# Mutations in a minibinder against a DUF1836 protein

The target is a DUF1836 domain-containing protein from Bacillaceae, or possibly one domain of it.

Target sequence: MNPKLANLNPKALEYFKKELNQIKDMNLSNLFYNALAVAPQSFHDDKETQKIVKSAFYILKGILEARKVEGPVMDAMLGTVLLCDIMINELDDNMKDLHTVAVRKYLEDKRVDKDVQQQFWQNIMRGIESHEGPNGASPLLDSKPGTAEAEITYAFMIARMKFINLDWEVINNEAGNKE

Starting binder sequence: MESELERLARAMVRDPEVADRFEEEFKRRFRSFLAGEDSPDELAAYVSFFRDLDRLAEKLERERRR

This is the structural model for those sequences.
């Protein structure tokens, strides 16, 4: 058993159980489980952020299915969404835009990356670090159109809209989502 | 002179029916993409447009409530 799992709050992961079960690659599923399990308590207590993350997950799933993405690439992108905002409450208000960059150091300090293929780890971290897109801390962090991380950006842009508030369960059903 | 985007965002803040129409238009565009009728480039363009509109409406709402 991974020693980090021995310190986990089992109820902290219940909120994303359905989402984690959709990640079929076992190594990636274990990675995202371990990362969520060590995520700060401030994330686990933030139900509004968790709602946004869950919405972004299903929006991205719809985008990826429309693009016919499958296999470990799809698993990696969907799981990346679950980790994007874990540090959102850990920085002072004047540094809050840097929350996306803080994720890599936090998870590496917890050794979440220890048994992960390096290419998947780098791609996941790039997706997290760029997911705020044009609203991020720097234009250098912005995702480039046509990349995988841009799709994660679009999912979060949609999920964070306030005046255009969508019921993604209804939208998925109307589009005939065949998962 | 007020930009077109500013005019639309102000209308959204002041009239819930306008906001509902933009929400329904966005849903229609997104469903079209999921059905394979739009390209990824079209997705990027309308997400950017509606996100900019939504952010400006949020800004205008905060200013009005001060």
């Amino acid at each position: 058993m991974n020693p980090k799992l021995a310190n986990l709050n089992p109820k902290a992961l219940e909120y994303f159980k359905k989402e984690l079960n959709q990640i079929k690659d076992m190594n990636l599923s274990n990675l995202f489980y371990n990362a969520l399990a060590v995520a700060p308590q401030s994330f686990h207590d933030d139900k509004e952020t968790q709602k946004i993350v869950k919405s972004a997950f299903y929006i991205l799933k719809g985008i990826l299915e429309a693009r016919k993405v499958e296999g470990p690439v799809m698993d990696a992108m969907l799981g990346t969404v679950l980790l994007c905002d874990i540090m959102i409450n850990e920085l002072d208000d004047n540094m809050k835009d840097l929350h996306t960059v803080a994720v890599r150091k936090y998870l590496e300090d917890k050794r979440v990356d220890k048994d992960v293929q390096q290419q998947f780890w780098q791609n996941i971290m790039r997706g997290i670090e760029s997911h705020e897109g044009p609203n991020g801390a720097s234009p250098l962090l912005d995702s480039k159109p046509g990349t995988a991380e841009a799709e994660i950006t679009y999912a979060f842009m949609i999920a964070r809209m306030k005046f255009i508030n969508l019921d993604w369960e209804v939208i998925n059903n109307e589009a005939g989502n065949k998962e | 002179m007020e930009s077109e985007l500013e005019r639309l965002a102000r209308a959204m803040v002041r009239d819930p029916e306008v906001a509902d129409r933009f929400e329904e238009e966005f849903k229609r565009r997104f469903r079209s993409f999921l059905a394979g009728e739009d390209s990824p480039d079209e997705l990027a363009a309308y997400v950017s447009f509606f996100r900019d509109l939504d952010r400006l409406a949020e800004k205008l709402e905060r200013e009005r409530r001060r």

All structures and binding effects here are computed, and confirming them would take experiments.

## Round 1: E23R/S48H

In binder helix 2, E23 lies against target loop residues I164 and N165, while S48 in helix 3 makes no lasting contact. The binder is altered by E23R/S48H, and its predicted grip is greatly tightened. R23 hydrogen-bonds to the target's F163 backbone and touches I164 and L166, and H48 reaches target M157. Either could explain the gain. This design becomes the parent, the basis for further mutation and comparison.

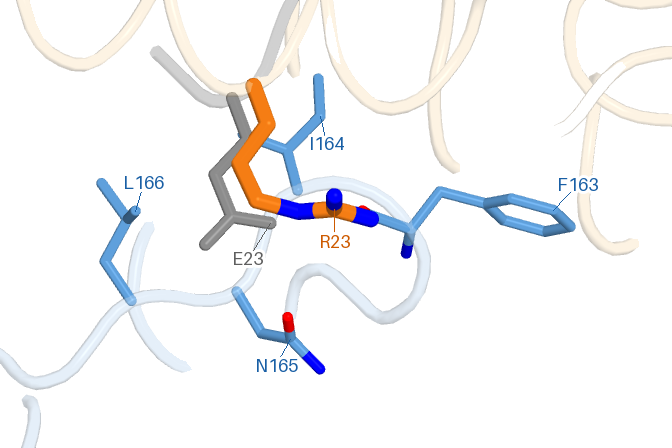
E23R beside target F163, I164, N165 and L166, with the old side chain gray, the new one orange and target residues blue. Each close-up shows one of several predicted models, with close polar atoms joined by dashes; the text follows the consensus of the predictions, so the two can differ.

## Round 2: F26Y/H48D

The parent's F26, in helix 2, rests among target I158, M161, I164 and W168, and H48 contacts M157. For predicted binding, F26Y/H48D is strongly detrimental. Y26 keeps its neighbors and adds L166, but D48 only grazes M157. A hydroxyl in nonpolar surroundings or a carboxylate beside methionine could each be costly. The parent is retained.

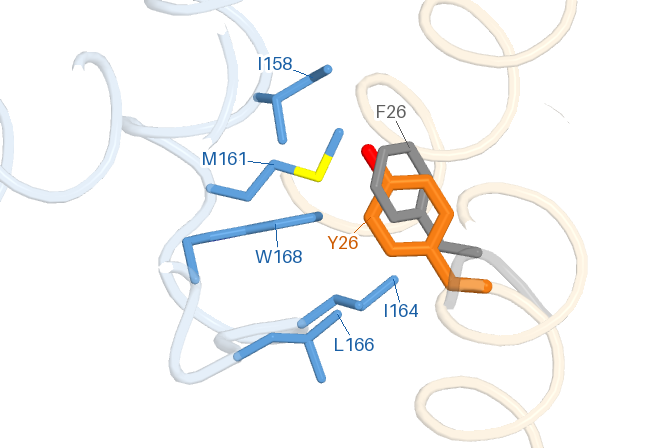
F26Y with target I158, M161, I164, L166 and W168.

## Round 3: F50V

F50, in binder helix 3, contacts target I164. The model suggests that F50V greatly hinders recognition of the target. V50 touches M161 instead, while binder M12, F22 and L53 meet I164. The salt bridge from binder E58 to target K162 disappears. Valine is probably too small to fill the ring's space, and the mutation is dropped.

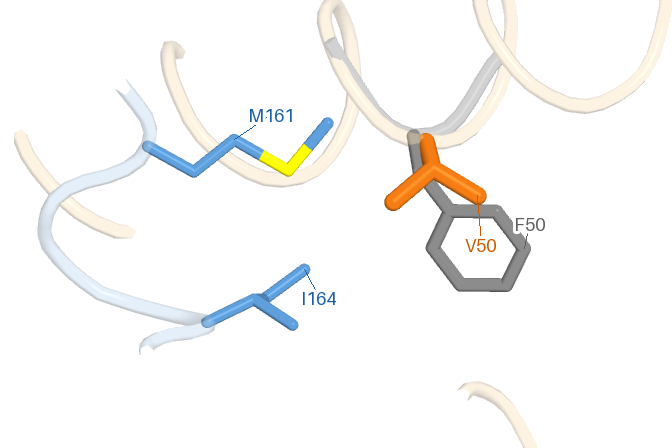
F50V with target M161 and I164.

## Round 4: D54E

Binder D54, in helix 3, lies along target M161, K162 and F163 and hydrogen-bonds to the backbone of K162, F163 and I164. With D54E, the predicted grip is greatly loosened. E54 keeps the charge but loses the bond to I164, and binder F50 shifts from I164 to M161. The extra methylene probably misaligns the carboxylate with the loop's amides. D54 stays.

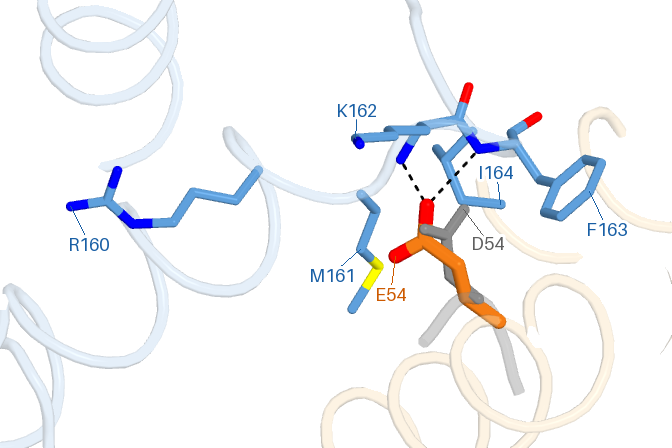
D54E with target R160, M161, K162, F163 and I164.

## Round 5: A44F

A44, in binder helix 3, touches target P145 and Y154. For binding, A44F is predicted to be roughly neutral. F44 contacts only Y154, to which binder H48 now hydrogen-bonds, and binder P40 trades target P145 and G146 for R67. The site apparently has room for a ring, with gains offsetting losses. The parent is unchanged.

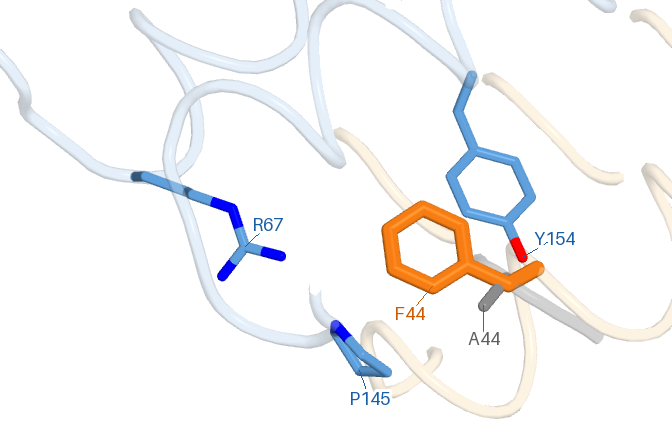
A44F with target R67, P145 and Y154.

## Round 6: A57W

Binder A57, in helix 3, sits against target F163. The model suggests that A57W hinders recognition. W57 touches both K162 and F163, but binder D54 loses its hydrogen bond to I164 and E58 its salt bridge to K162. The bulky indole may nudge the loop away from these partners. Alanine is kept.

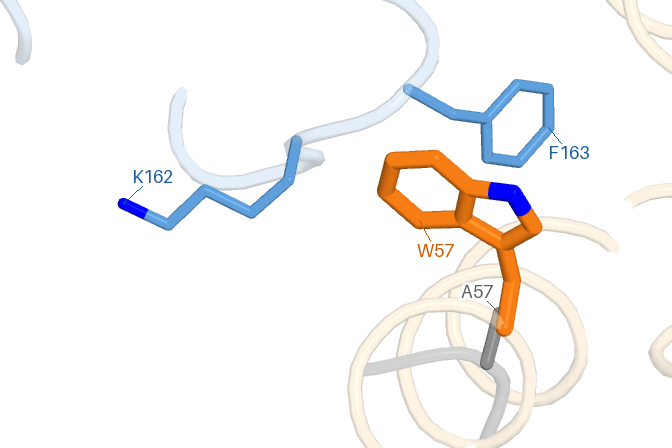
A57W with target K162 and F163.

## Round 7: F22N/D54H

F22, in binder helix 2, only brushes target I164, whereas D54 bonds to the backbone from K162 to I164. Altering the binder by F22N/D54H greatly loosens its predicted grip. The complex cannot be modelled reliably, so the new contacts are unknown. Losing the carboxylate is a plausible cause, consistent with round 4, but losing F22 could also disturb the binder's fold. Both mutations are discarded.

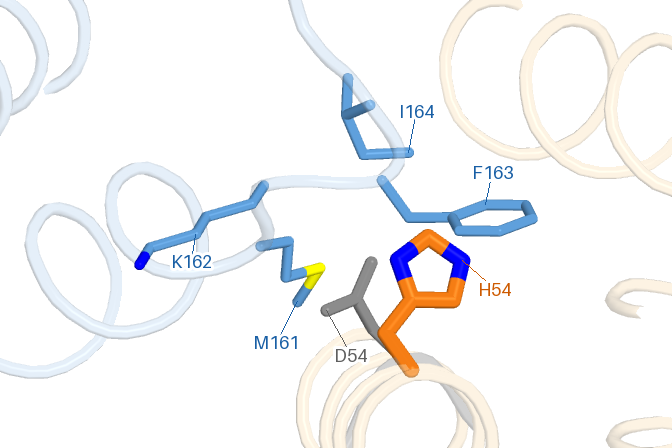
D54H with target M161, K162, F163 and I164.

## Round 8: F26Y/A44N

Binder F26 meets target I158, M161, I164 and W168, and A44 meets P145 and Y154. F26Y/A44N is computed to be highly detrimental to binding. Y26 exchanges I158 for L166, while N44 keeps alanine's contacts and adds a hydrogen bond to Y154. The similar result in round 2 casts suspicion on the tyrosine hydroxyl, although F26Y is not tested alone. The parent stands.

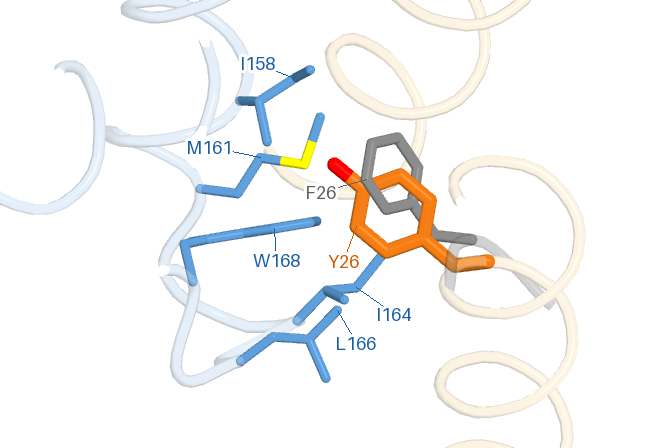
F26Y with target I158, M161, I164, L166 and W168.

## Round 9: F26I/F30S

F26 and F30 occupy successive turns of binder helix 2. Both touch target I158 and W168, with F26 also reaching M161 and I164, and F30 reaching I59 and I63. The model suggests that F26I/F30S severely hinders recognition. I26 contacts only I164 and L166, and S30 only W168. Removing both rings probably leaves the hydrophobic surface poorly covered, and neither mutation is kept.

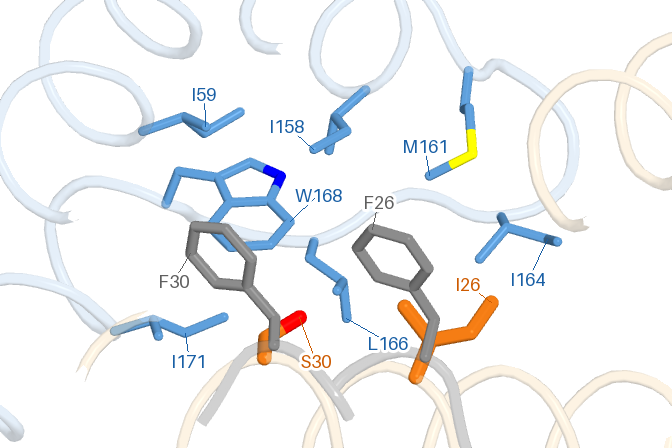
F26I/F30S with target I59, I158, M161, I164, L166, W168 and I171.

## Round 10: D20E/H48S

D20, in binder helix 2, has no stable target partner, and H48 lies against target M157. With D20E/H48S, the predicted grip is loosened. Neither new residue engages the target consistently. The lost M157 contact is the likelier cause, suggesting that H48 contributed in round 1, though an indirect effect of D20E remains possible. The parent is retained.

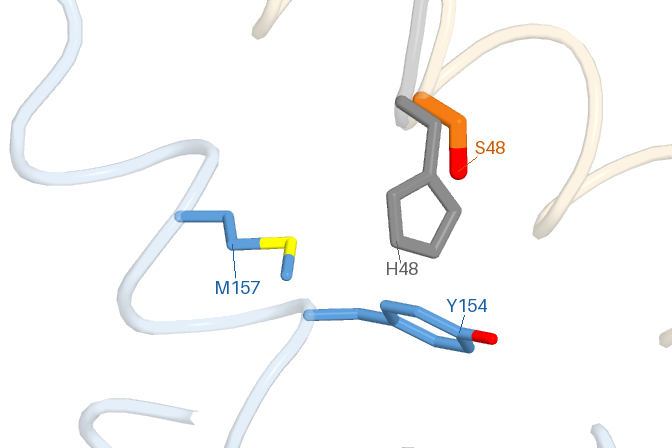
H48S with target Y154 and M157.

## Round 11: F26V

Binder F26 spans target I158, M161, I164 and W168. For predicted binding, F26V is detrimental. V26 touches I164, L166 and W168 but falls short of I158 and M161, as isoleucine does. Taken with the tyrosine variants, this suggests that the site wants a side chain both large and wholly nonpolar. F26 stays.

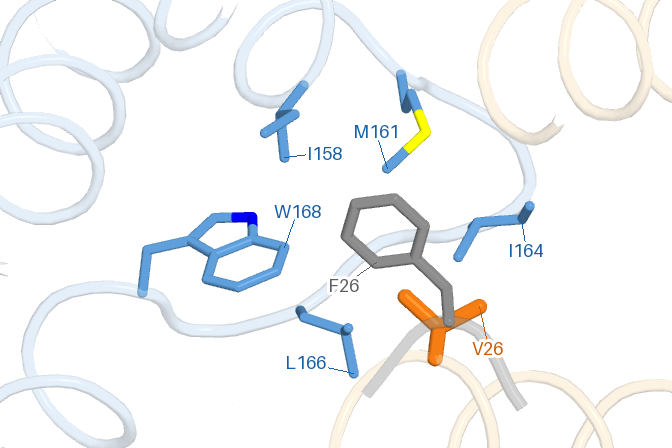
F26V with target I158, M161, I164, L166 and W168.

## Round 12: V47Y/R51F

In binder helix 3, V47 nestles against Y154, M157 and I158 of a target helix, and R51 touches M157. The model suggests that V47Y/R51F greatly hinders recognition. Y47 loses M157, F51 contacts M157 and M161, and binder L43 parts from target I63. Tyrosine may be too large for the space valine fills, but the two effects cannot be separated. The pair is rejected.

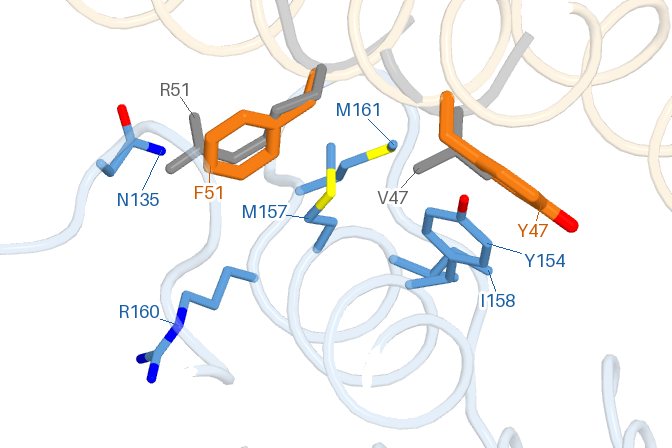
V47Y/R51F with target N135, Y154, M157, I158, R160 and M161.

## Round 13: D41W/A57L

Binder D41, early in helix 3, makes marginal contact with target P145, and A57 adjoins F163. The mutations D41W/A57L loosen the predicted grip. W41 settles against P145 and L57 remains on F163, but the D54 bond to I164 and the E58 salt bridge to K162 vanish. The same losses follow A57W, so crowding at position 57 is the likelier explanation. The parent is unchanged.

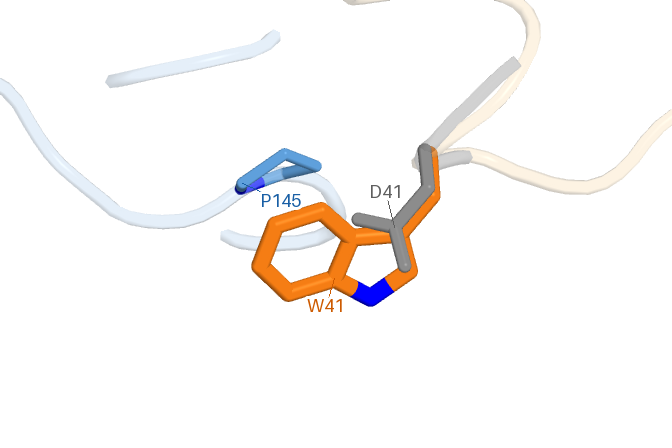
D41W with target P145.

## Round 14: K27V

K27, in binder helix 2, lies along target L166 and I171. K27V is predicted to be detrimental to binding. V27 retains only L166. Valine lacks both the reach of lysine and any polar group, so it probably offers nothing in return for the lost contact. It is not carried forward.

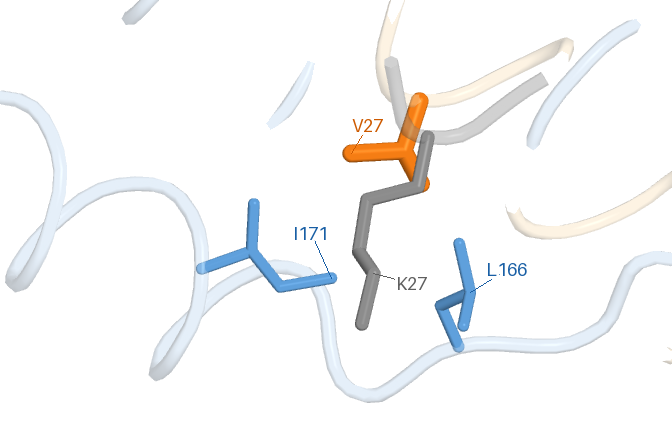
K27V with target L166 and I171.

## Round 15: F33H/E61N

F33, in binder helix 2, covers target I63 and A66, while E61 in helix 3 skims F163. The model suggests that F33H/E61N hinders recognition. H33 keeps only I63, N61 sits closer against F163, and binder E58 loses its salt bridge to K162. The smaller, polar imidazole may suit this nonpolar patch poorly, although E61N could share the cost. The parent stands.

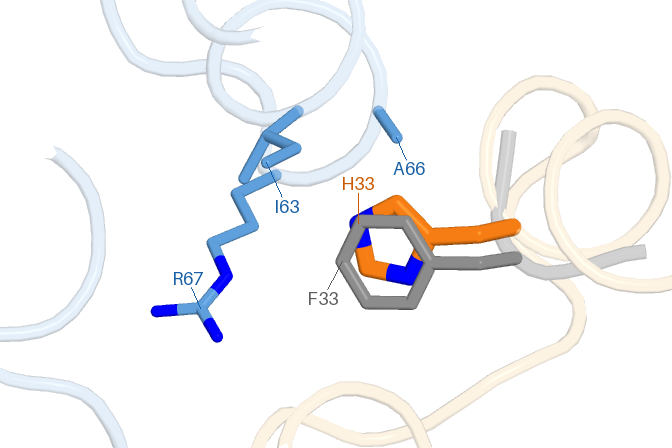
F33H with target I63, A66 and R67.

## Round 16: P40E/R51Y

In binder helix 3, P40 touches target P145 and G146, and R51 touches M157. When the binder is altered by P40E/R51Y, its predicted grip tightens. E40 forms a salt bridge with target R67 and contacts Y154, though it also approaches the like-charged E151. Y51 lies across M157 and M161 and hydrogen-bonds to N135, which F51 in round 12 cannot do through its side chain. Either new polar interaction may account for the gain. This design becomes the parent.

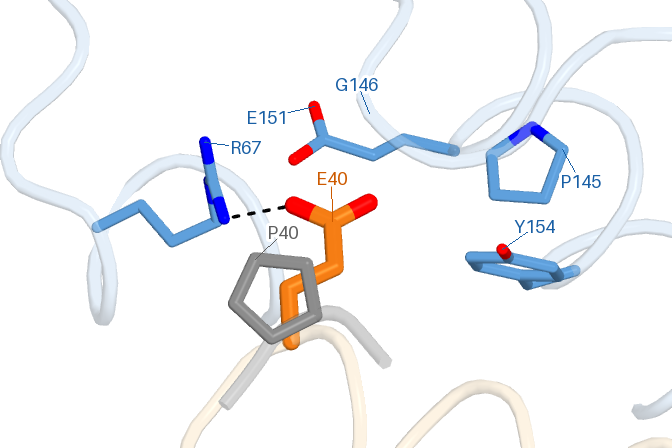
P40E with target R67, P145, G146, E151 and Y154.

## Round 17: K27N

In the new parent, K27 contacts only target L166. For predicted binding, K27N is beneficial. N27 hydrogen-bonds to the backbone of N165 and D167 and touches L166 and V170. Binder R31 and L34 also gain contact with V170, and F30 with L166. Unlike valine, the short amide can pair with the loop backbone, which probably explains the improvement. K27N is kept.

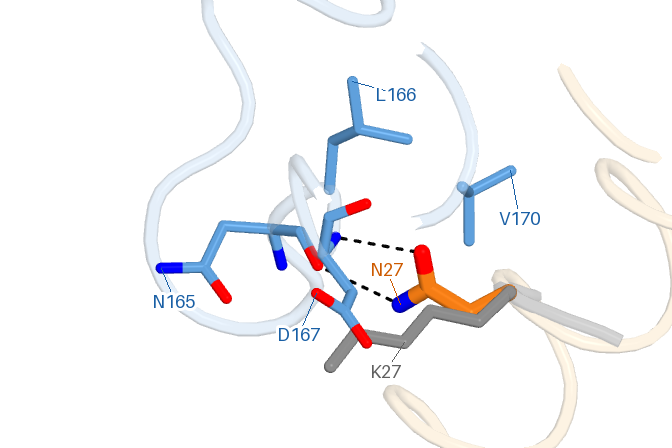
K27N with target N165, L166, D167 and V170.

## The final design and what the target favors

The best design carries E23R/K27N/P40E/S48H/R51Y. It is predicted to bind far better than the starting binder, and its interface is modelled with confidence.

Final binder sequence: MESELERLARAMVRDPEVADRFREEFNRRFRSFLAGEDSEDELAAYVHFFYDLDRLAEKLERERRR

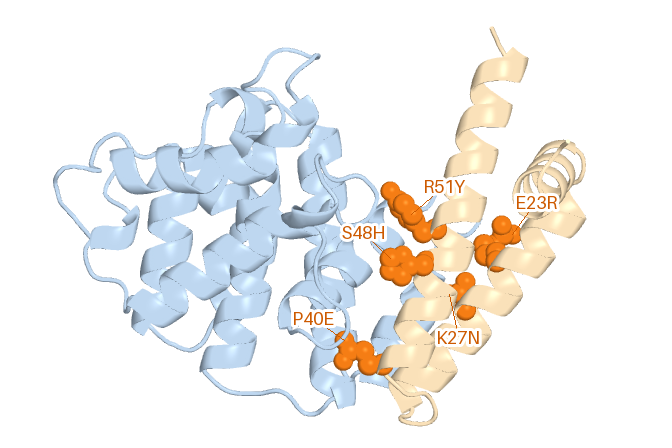
The final complex, with the target pale blue, the binder pale orange and side chains that differ from the start as orange spheres.

The predictions favor short polar side chains that fit the backbone of the target loop from M161 to D167: aspartate at binder position 54 and asparagine at 27. Beside them, they favor phenylalanine at 26 and 50, against target I158, M161 and I164. Evidence from paired mutations also supports keeping F30, F33 and V47 on the nonpolar surface around target I63, Y154 and I158.

Around this center, the favored binder residues are R23 along the loop, H48 and Y51 over target M157, and E40 opposite target R67. These arrive in pairs, so their individual contributions are uncertain. Position 44 tolerates a ring without predicted benefit.

The predictions argue against shrinking the central aromatic residues, adding a hydroxyl at 26, lengthening the acid at 54, placing valine at 27 or enlarging A57. Extra contact appears to be of little value when it disturbs the hydrogen bonds to the target loop.